# Minibinder mutations against shikimate kinase

The target is shikimate kinase from Micrococcales.

Target sequence: MTDAASTTSTSSTARPLAVLTGPPGAGKSSVGAALARRRGVDLLDTDALVEQRAGISVPEIFVEQGEEAFRALERTAVADALAGHDGVVSLGGGAILDPHTQELLAGHRVVFLDVSLRYAAKRSGFDQGRPLLALNPRGQWLQLMEQRRPIYERLAWLRVDTDEKDVEQIVDEIADRLAADGSGRGERTGE

Starting binder sequence: MKEEERQKRKRIVEKLFEQLKAEGYLDEHTEEEQEEMKEAIVRNKNFKEIFSDGLEPPLQFLLKR

Predicted starting complex, target first:
Amino acid sequence: MTDAASTTSTSSTARPLAVLTGPPGAGKSSVGAALARRRGVDLLDTDALVEQRAGISVPEIFVEQGEEAFRALERTAVADALAGHDGVVSLGGGAILDPHTQELLAGHRVVFLDVSLRYAAKRSGFDQGRPLLALNPRGQWLQLMEQRRPIYERLAWLRVDTDEKDVEQIVDEIADRLAADGSGRGERTGE
Amino acid sequence: MKEEERQKRKRIVEKLFEQLKAEGYLDEHTEEEQEEMKEAIVRNKNFKEIFSDGLEPPLQFLLKR
């Protein structure tokens, strides 16, 4: 009853079931919603929380108040979600770059939704409406991933390869790992 | 995409490009290239995510070249 809880018993306090991270095209919103439905819990999207609190959209905050103002609101929203939301949390794209957020994520069930360039491109549609900014969209996405992959991997409690999988298959994999983790570490009554 | 949402996005992107131009980030791009960039951002399925990711690296990588 006692020992396994001591290193991970912080996970038994009020904290998220899972925290979803990943690059553009990984399916954080779709997977987050489906996982939340499967588990009968709520999804909290940190960008949505920022928008709710600000009364305007993320892009509007950016252009009216600046990126730093958005990052300050985002940092607070993420901290509040990790401290108080017991369902699924979906992190905004750049949230994991903040060192304080990275520190808070330690010990959480962080799910890295990994995706290859090929599948990210298909899911994001970034080759639709091709601009000059996207003249080399594959290169741009790869540079983003080169910067972020070490952070995603370091923070991950679970990495899910999402290539060639639909949302339900991805959710099955996450749910299976949650079940295995809970049965192996939580207090058990009668078992 | 609804026309109201498209027009809102256009206003946001115009403001973004005014700021980028003022800071010199667009000096190497023709007006036609800039309009193509704006339209691509406006039509992006992940419009909000572009801003949530931050101007670095998506926009700044491209503009820096």
């Amino acid at each position: 009853m006692t020992d396994a809880a001591s290193t991970t018993s912080t996970s038994s306090t009020a904290r998220p079931l899972a925290v979803l991270t990943g690059p553009p095209g990984a399916g954080k919103s779709s997977v987050g919603a489906a996982l939340a439905r499967r588990r009968g819990v709520d999804l909290l999207d940190t960008d949505a929380l920022v928008e709710q609190r600000a009364g305007i959209s993320v892009p509007e905050i950016f252009v009216e108040q600046g990126e730093e103002a958005f990052r300050a609101l985002e940092r607070t929203a993420v901290a509040d979600a990790l401290a108080g939301h017991d369902g699924v949390v979906s992190l905004g794209g750049g949230a994991i770059l903040d060192p304080h957020t990275q520190e808070l994520l330690a010990g959480h069930r962080v799910v890295f939704l990994d995706v290859s360039l090929r599948y990210a491109a298909k899911r994001s549609g970034f080759d639709q409406g091709r601009p000059l900014l996207a003249l080399n969209p594959r290169g741009q996405w790869l540079q983003l991933m080169e910067q972020r992959r070490p952070i995603y991997e370091r923070l991950a409690w679970l990495r899910v390869d999402t290539d060639e999988k639909d949302v339900e298959q991805i959710v099955d994999e996450i749910a299976d790992r949650l079940a295995a983790d809970g049965s192996g570490r939580g207090e058990r009554t009668g078992e | 995409m609804k026309e109201e949402e498209r027009q809102k996005r256009k206003r946001i992107v115009e403001k973004l490009f005014e700021q980028l131009k003022a800071e010199g980030y667009l000096d190497e791009h023709t007006e036609e290239e800039q309009e193509e960039m704006k339209e691509a951002i406006v039509r992006n399925k992940n419009f909000k995510e572009i801003f949530s990711d931050g101007l670095e690296p998506p926009l700044q990588f491209l503009l820096k070249r």

All structures and binding effects described here are computed, and none has been measured.

## Trial 1: Leu55→Lys

What does Leu55→Lys do in helix 4 of the starting binder?

Prediction: The calculation strongly disfavors it. Leucine only grazes target Phe62 and Glu67, and the lysine variant cannot be placed reliably, so contacts do not explain the loss. The starting design remains the template, the best design so far.

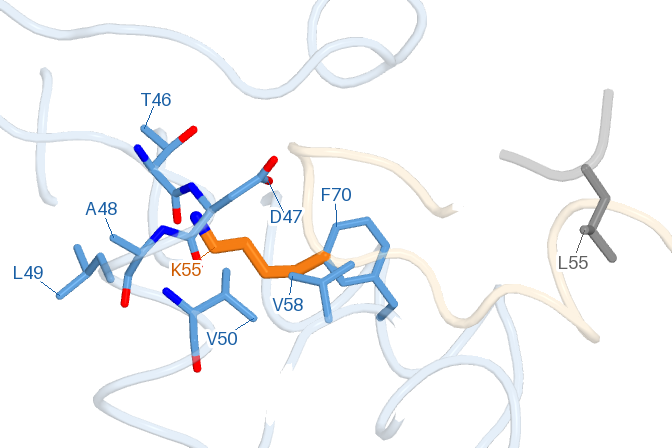
Leu55→Lys laid onto the earlier pose, with the old side chain gray, the new one orange, and target residues including Asp47, Val58 and Phe70 blue. In every panel, a dashed line is a polar contact in that particular model; the discussion ignores those that don't recur across predictions.

## Trial 2: Pro57→Ala

How does Pro57→Ala, also in helix 4, compare?

Prediction: Predicted binding is about the same. Proline has no stable target contact, while alanine rests against target Leu144 to little apparent effect. The template keeps proline.

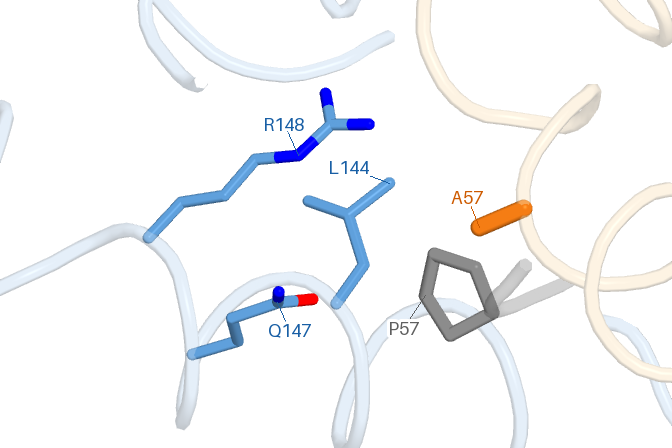
Pro57→Ala beside target Leu144, Gln147 and Arg148.

## Trial 3: Leu63→Lys

What follows from Leu63→Lys in the binder's C-terminal loop?

Prediction: The calculation favors it, and it enters the template. Neither side chain holds a target contact. Elsewhere, binder Pro58 meets target Gln140 and binder Phe61 meets target Asn136, although binder Arg43 nears the like charge of target Arg130. The benefit may be indirect.

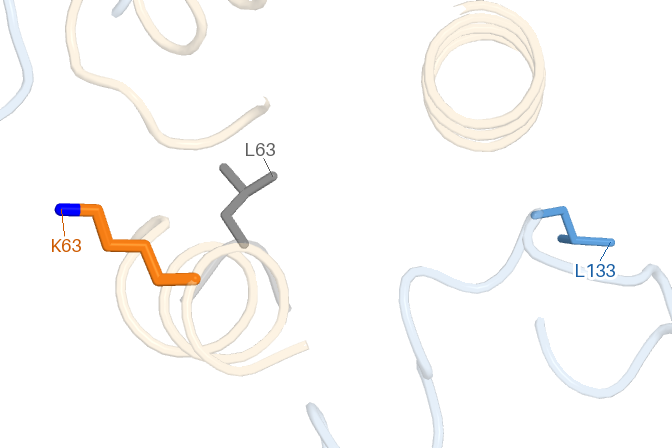
Leu63→Lys shown with target Leu133.

## Trial 4: Lys45→Leu

How does Lys45→Leu fare in the loop before binder helix 3?

Prediction: Predicted binding is weaker, so lysine stays. Both residues lie against target Ser124, but binder Pro58 and Phe61 lose target Gln140 and Gly139, respectively. These losses may outweigh Phe61's new contact with target Leu135.

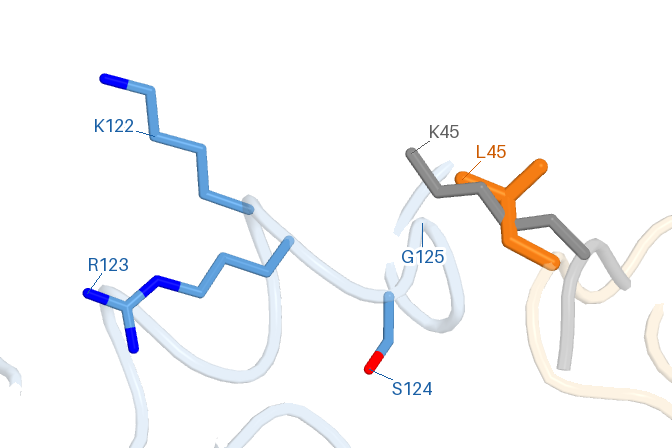
Lys45→Leu near target Arg123, Ser124 and Gly125.

## Trial 5: Pro58→Ile

What is the effect of Pro58→Ile in binder helix 4?

Prediction: By the model, this variant is more likely to bind, and it becomes the template. Proline touches target Gln140, whereas isoleucine has no steady partner. Binder Glu36, however, gains a salt bridge to target Arg130. Replacing proline may also steady the helix by restoring a backbone hydrogen-bond donor.

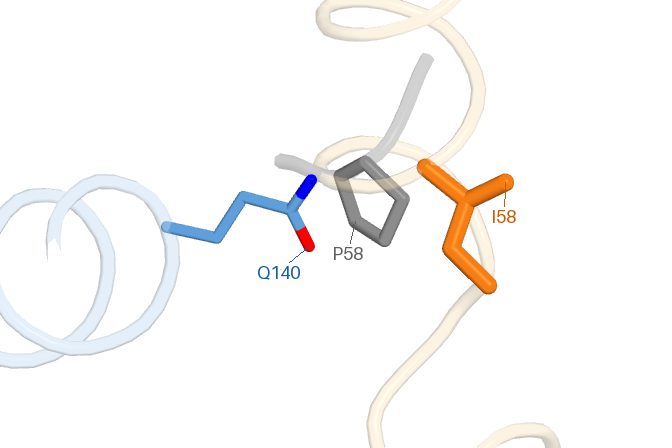
Pro58→Ile shown with target Gln140.

## Trial 6: Leu16→Ala

What happens with Leu16→Ala in binder helix 1?

Prediction: The mutation is predicted to be very harmful and is dropped. Both residues merely brush target Val63. Leucine may instead support the binder's own fold, which the smaller alanine would do poorly. Among the distant changes, binder Ser52 loses its hydrogen bond to the backbone of target Gly93.

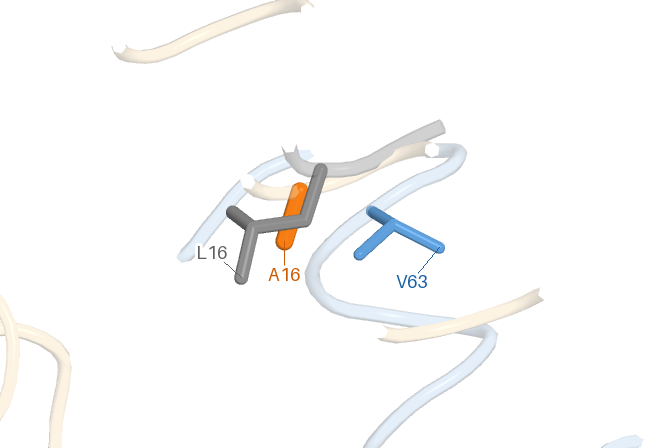
Leu16→Ala beside target Val63.

## Trial 7: Phe51→His

How does the model respond to Phe51→His in binder helix 3?

Prediction: Predicted binding is much weaker, and phenylalanine stays. Both rings sit against target Pro59 and Phe62. The likely difference is chemical, since the smaller, polar histidine is a poorer match for this nonpolar patch.

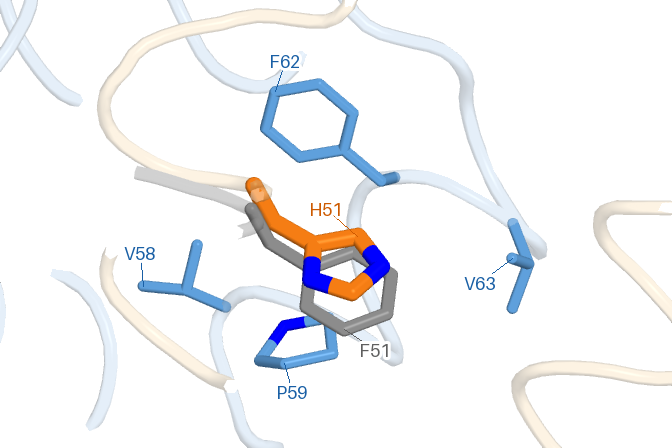
Phe51→His among target Val58, Pro59, Phe62 and Val63.

## Trial 8: Phe47→His

What does Phe47→His do one turn earlier in that helix?

Prediction: It is predicted to be harmless, without a gain that would change the template. Either ring contacts target Pro59. Binder position 47 seems to depend less on a nonpolar ring than position 51, which also meets target Phe62.

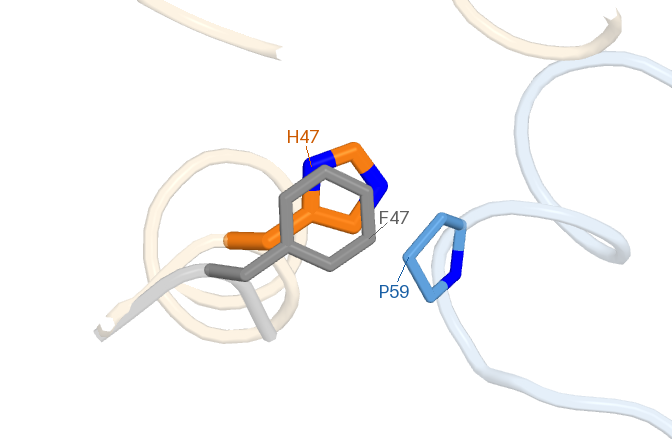
Phe47→His next to target Pro59.

## Trial 9: Lys8→Met

Does Lys8→Met in binder helix 1 alter the outlook?

Prediction: Computed binding hardly changes, and the template keeps lysine. Lysine forms a salt bridge with target Glu60, while methionine makes no lasting contact. The bridge appears dispensable, though new contacts from binder Met37 and Ile41 to target Leu135 may compensate.

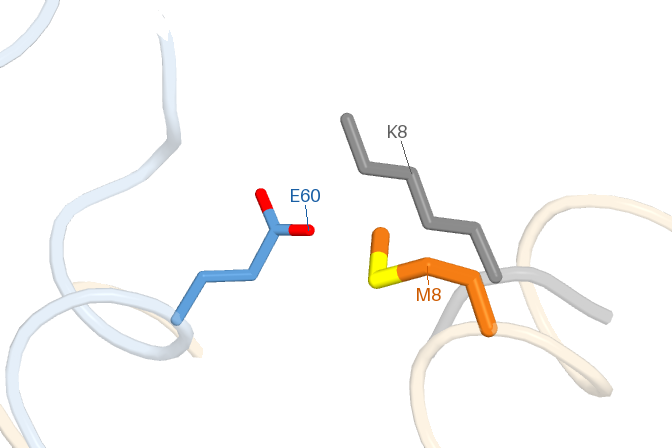
Lys8→Met shown with target Glu60.

## Trial 10: Glu33→Leu

What comes of Glu33→Leu in binder helix 2?

Prediction: The calculation has no clear preference, so glutamate stays. Glutamate skims target Arg130 and leucine skims target Ala134, suggesting a peripheral position where neither side chain contributes much.

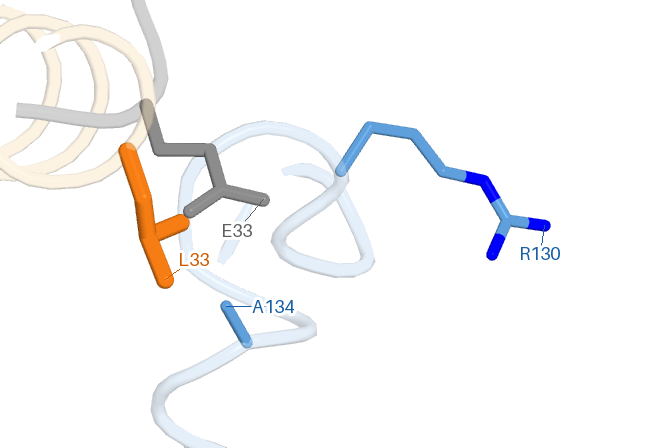
Glu33→Leu near target Arg130 and Ala134.

## Trial 11: Ser52→Tyr

How does Ser52→Tyr fare in binder helix 3?

Prediction: The variant is far less likely to bind, by the model, and is set aside. Serine hydrogen-bonds to target Asp47 and the backbone of Gly93, while its own backbone bonds to target Arg71 and Gly94. Tyrosine keeps only the Arg71 bond, lying against target Asp47 and Val58 as the pose shifts. The ring is probably too bulky for this polar site.

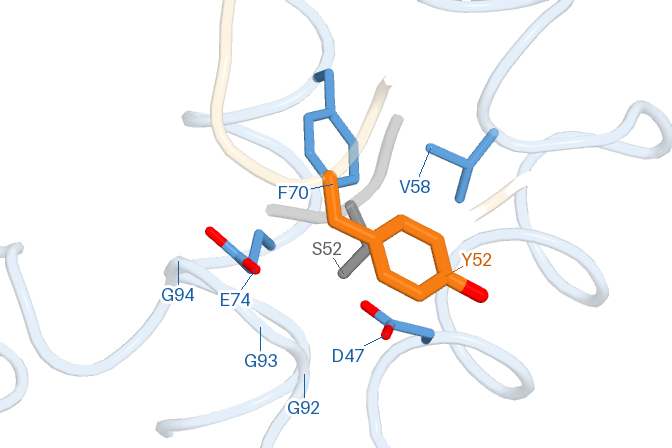
Ser52→Tyr among target Asp47, Val58, Gly93 and Gly94.

## Trial 12: Ile12→Leu

What does Ile12→Leu change in binder helix 1?

Prediction: Predicted binding stays level, and isoleucine is retained. Both isomers cover target Pro59, Glu60 and Val63, so the position of the side-chain branch seems unimportant.

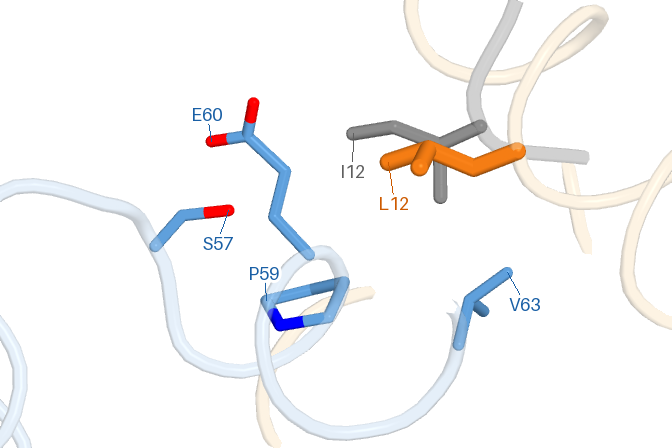
Ile12→Leu beside target Pro59, Glu60 and Val63.

## Trial 13: Pro57→Ala

What does Pro57→Ala do in helix 4 now that the template carries Ile58 and Lys63?

Prediction: Predicted binding is stronger, and alanine is carried forward. A faint contact with target Gln140 gives way to one with target Leu144. Nearby, the backbone of binder Leu55 gains a hydrogen bond to target Glu67, and binder Ile58 reaches target Phe62. Since this mutation is neutral in the starting design, its benefit may depend on the neighboring proline also being gone, letting the helix settle differently.

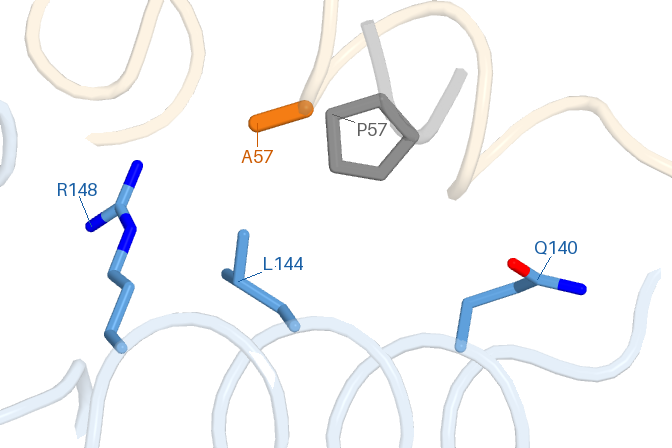
Pro57→Ala with target Gln140, Leu144 and Arg148.

## Trial 14: Glu49→Tyr

What is the result of Glu49→Tyr in binder helix 3?

Prediction: It is disfavored by the calculation, so glutamate remains. Glutamate touches target Pro24 and forms a salt bridge with target Lys28. Uncharged tyrosine only brushes target Ser29, and losing both interactions plausibly explains the cost.

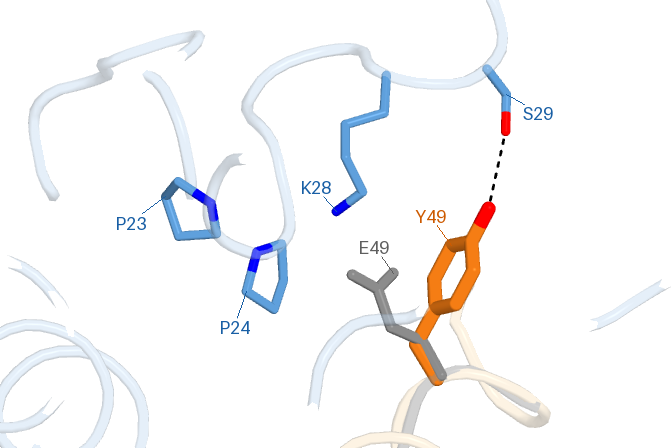
Glu49→Tyr near target Pro24, Lys28 and Ser29.

## Trial 15: Lys48→Arg + Phe61→Leu + Arg65→Gln

How does Lys48→Arg + Phe61→Leu + Arg65→Gln fare, changing the binder's helix 3, helix 4 and tail together?

Prediction: The combination is predicted to be helpful and becomes the template. At binder position 48, arginine keeps lysine's salt bridge to target Glu51 and its contacts with Val58 and Pro59, adding a bridge to target Asp45 and contact with Asp47.

Binder Leu61 keeps phenylalanine's contacts with target Leu135 and Pro137, and adds target Phe126, Gln140 and a backbone hydrogen bond with Asn136. Binder Gln65 settles against that same Asn136, which arginine only grazes. Because the mutations arrive together, none can be credited alone.

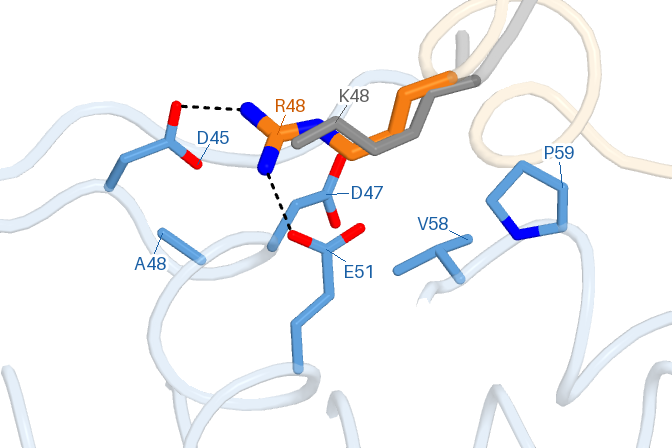
Lys48→Arg among target Asp45, Asp47, Glu51, Val58 and Pro59.

## Trial 16: Asp53→Gln

What follows from Asp53→Gln in binder helix 3?

Prediction: The model finds binding about equally likely, and aspartate stays. Its salt bridge to target Arg148 becomes a hydrogen bond, while the backbone bond to that residue persists. Glutamine also touches target Pro24 and Gly93 and bonds through its backbone to target Arg71, perhaps offsetting the lost charge.

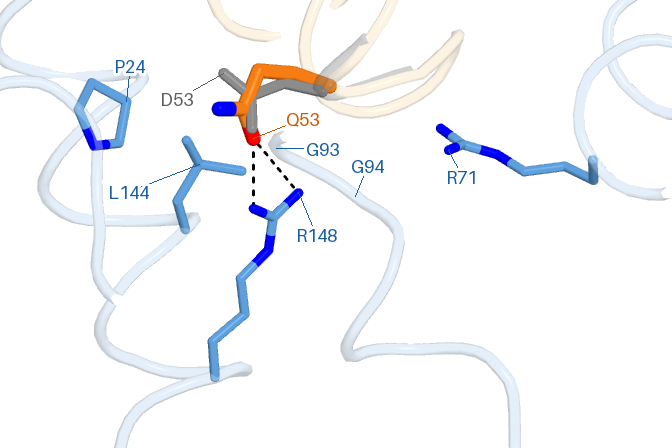
Asp53→Gln with target Pro24, Arg71, Gly93 and Arg148.

## Trial 17: Ile12→Leu

How does Ile12→Leu in helix 1 compare on the current template?

Prediction: The calculation is again indifferent, and isoleucine stays. Either residue contacts target Pro59, Glu60 and Val63. Binder Lys15 gains a salt bridge to target Glu64, while binder Asn44 loses its hydrogen bond to target Ser124.

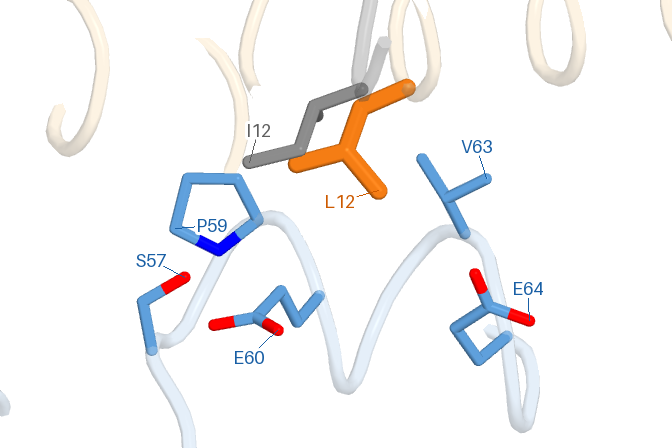
Ile12→Leu beside target Pro59, Glu60, Val63 and Glu64.

## Trial 18: Arg48→Met

What does Arg48→Met do in binder helix 3?

Prediction: Predicted binding is essentially unchanged, so the template keeps arginine. Methionine gives up the salt bridges to target Asp45 and Glu51 but lies against target Asp47, Glu51 and Val58. Packing by a long side chain may matter more here than charge.

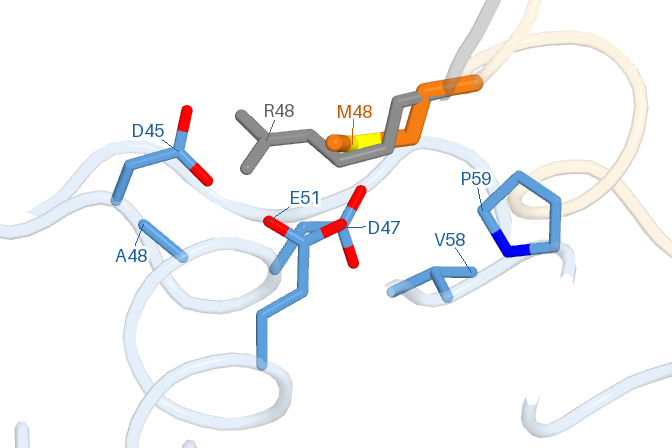
Arg48→Met among target Asp45, Asp47, Glu51 and Val58.

## The resulting design

The best design is the template from trial 15, carrying Lys48→Arg + Pro57→Ala + Pro58→Ile + Phe61→Leu + Leu63→Lys + Arg65→Gln. Its predicted binding is much stronger than that of the starting design, and its interface is modelled with confidence.

Final binder sequence: MKEEERQKRKRIVEKLFEQLKAEGYLDEHTEEEQEEMKEAIVRNKNFREIFSDGLEAILQLLKKQ

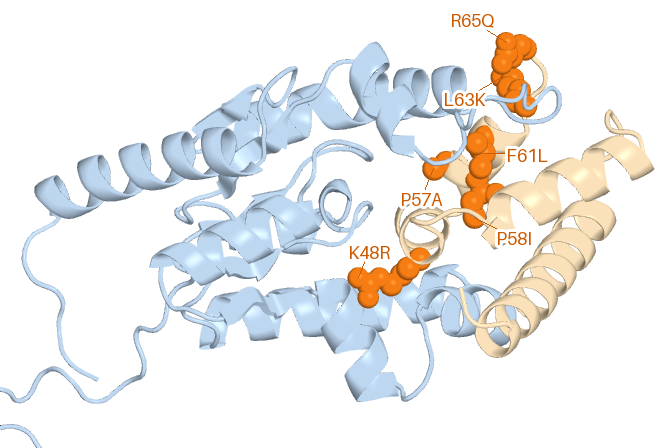
The whole final complex, with the target pale blue, the binder pale orange, and side chains that differ from the start as orange spheres.

## What this target wants from a binder

The predictions favor an interface centered on binder helix 3. A nonpolar ring at position 51 covers target Pro59 and Phe62, a small hydrogen-bonding serine at 52 fits beside target Asp47 and Gly93, and an acidic residue at 49 pairs with target Lys28. They also favor keeping binder Leu16 and Leu55, although their side chains make little contact with the target.

In helix 4 and the tail, the calculation prefers Ile58 and Lys63, then Ala57 once those are present. It favors binder Arg48, Leu61 and Gln65 as a set, with Leu61 nestled among target Phe126, Leu135 and Pro137. Binder positions 8, 12, 33, 47 and 53 tolerate the alternatives tried, as 48 does methionine, so several salt bridges appear replaceable.

The predictions argue against lysine at binder position 55, alanine at 16, histidine at 51 and tyrosine at 52, and less strongly against leucine at 45 and tyrosine at 49.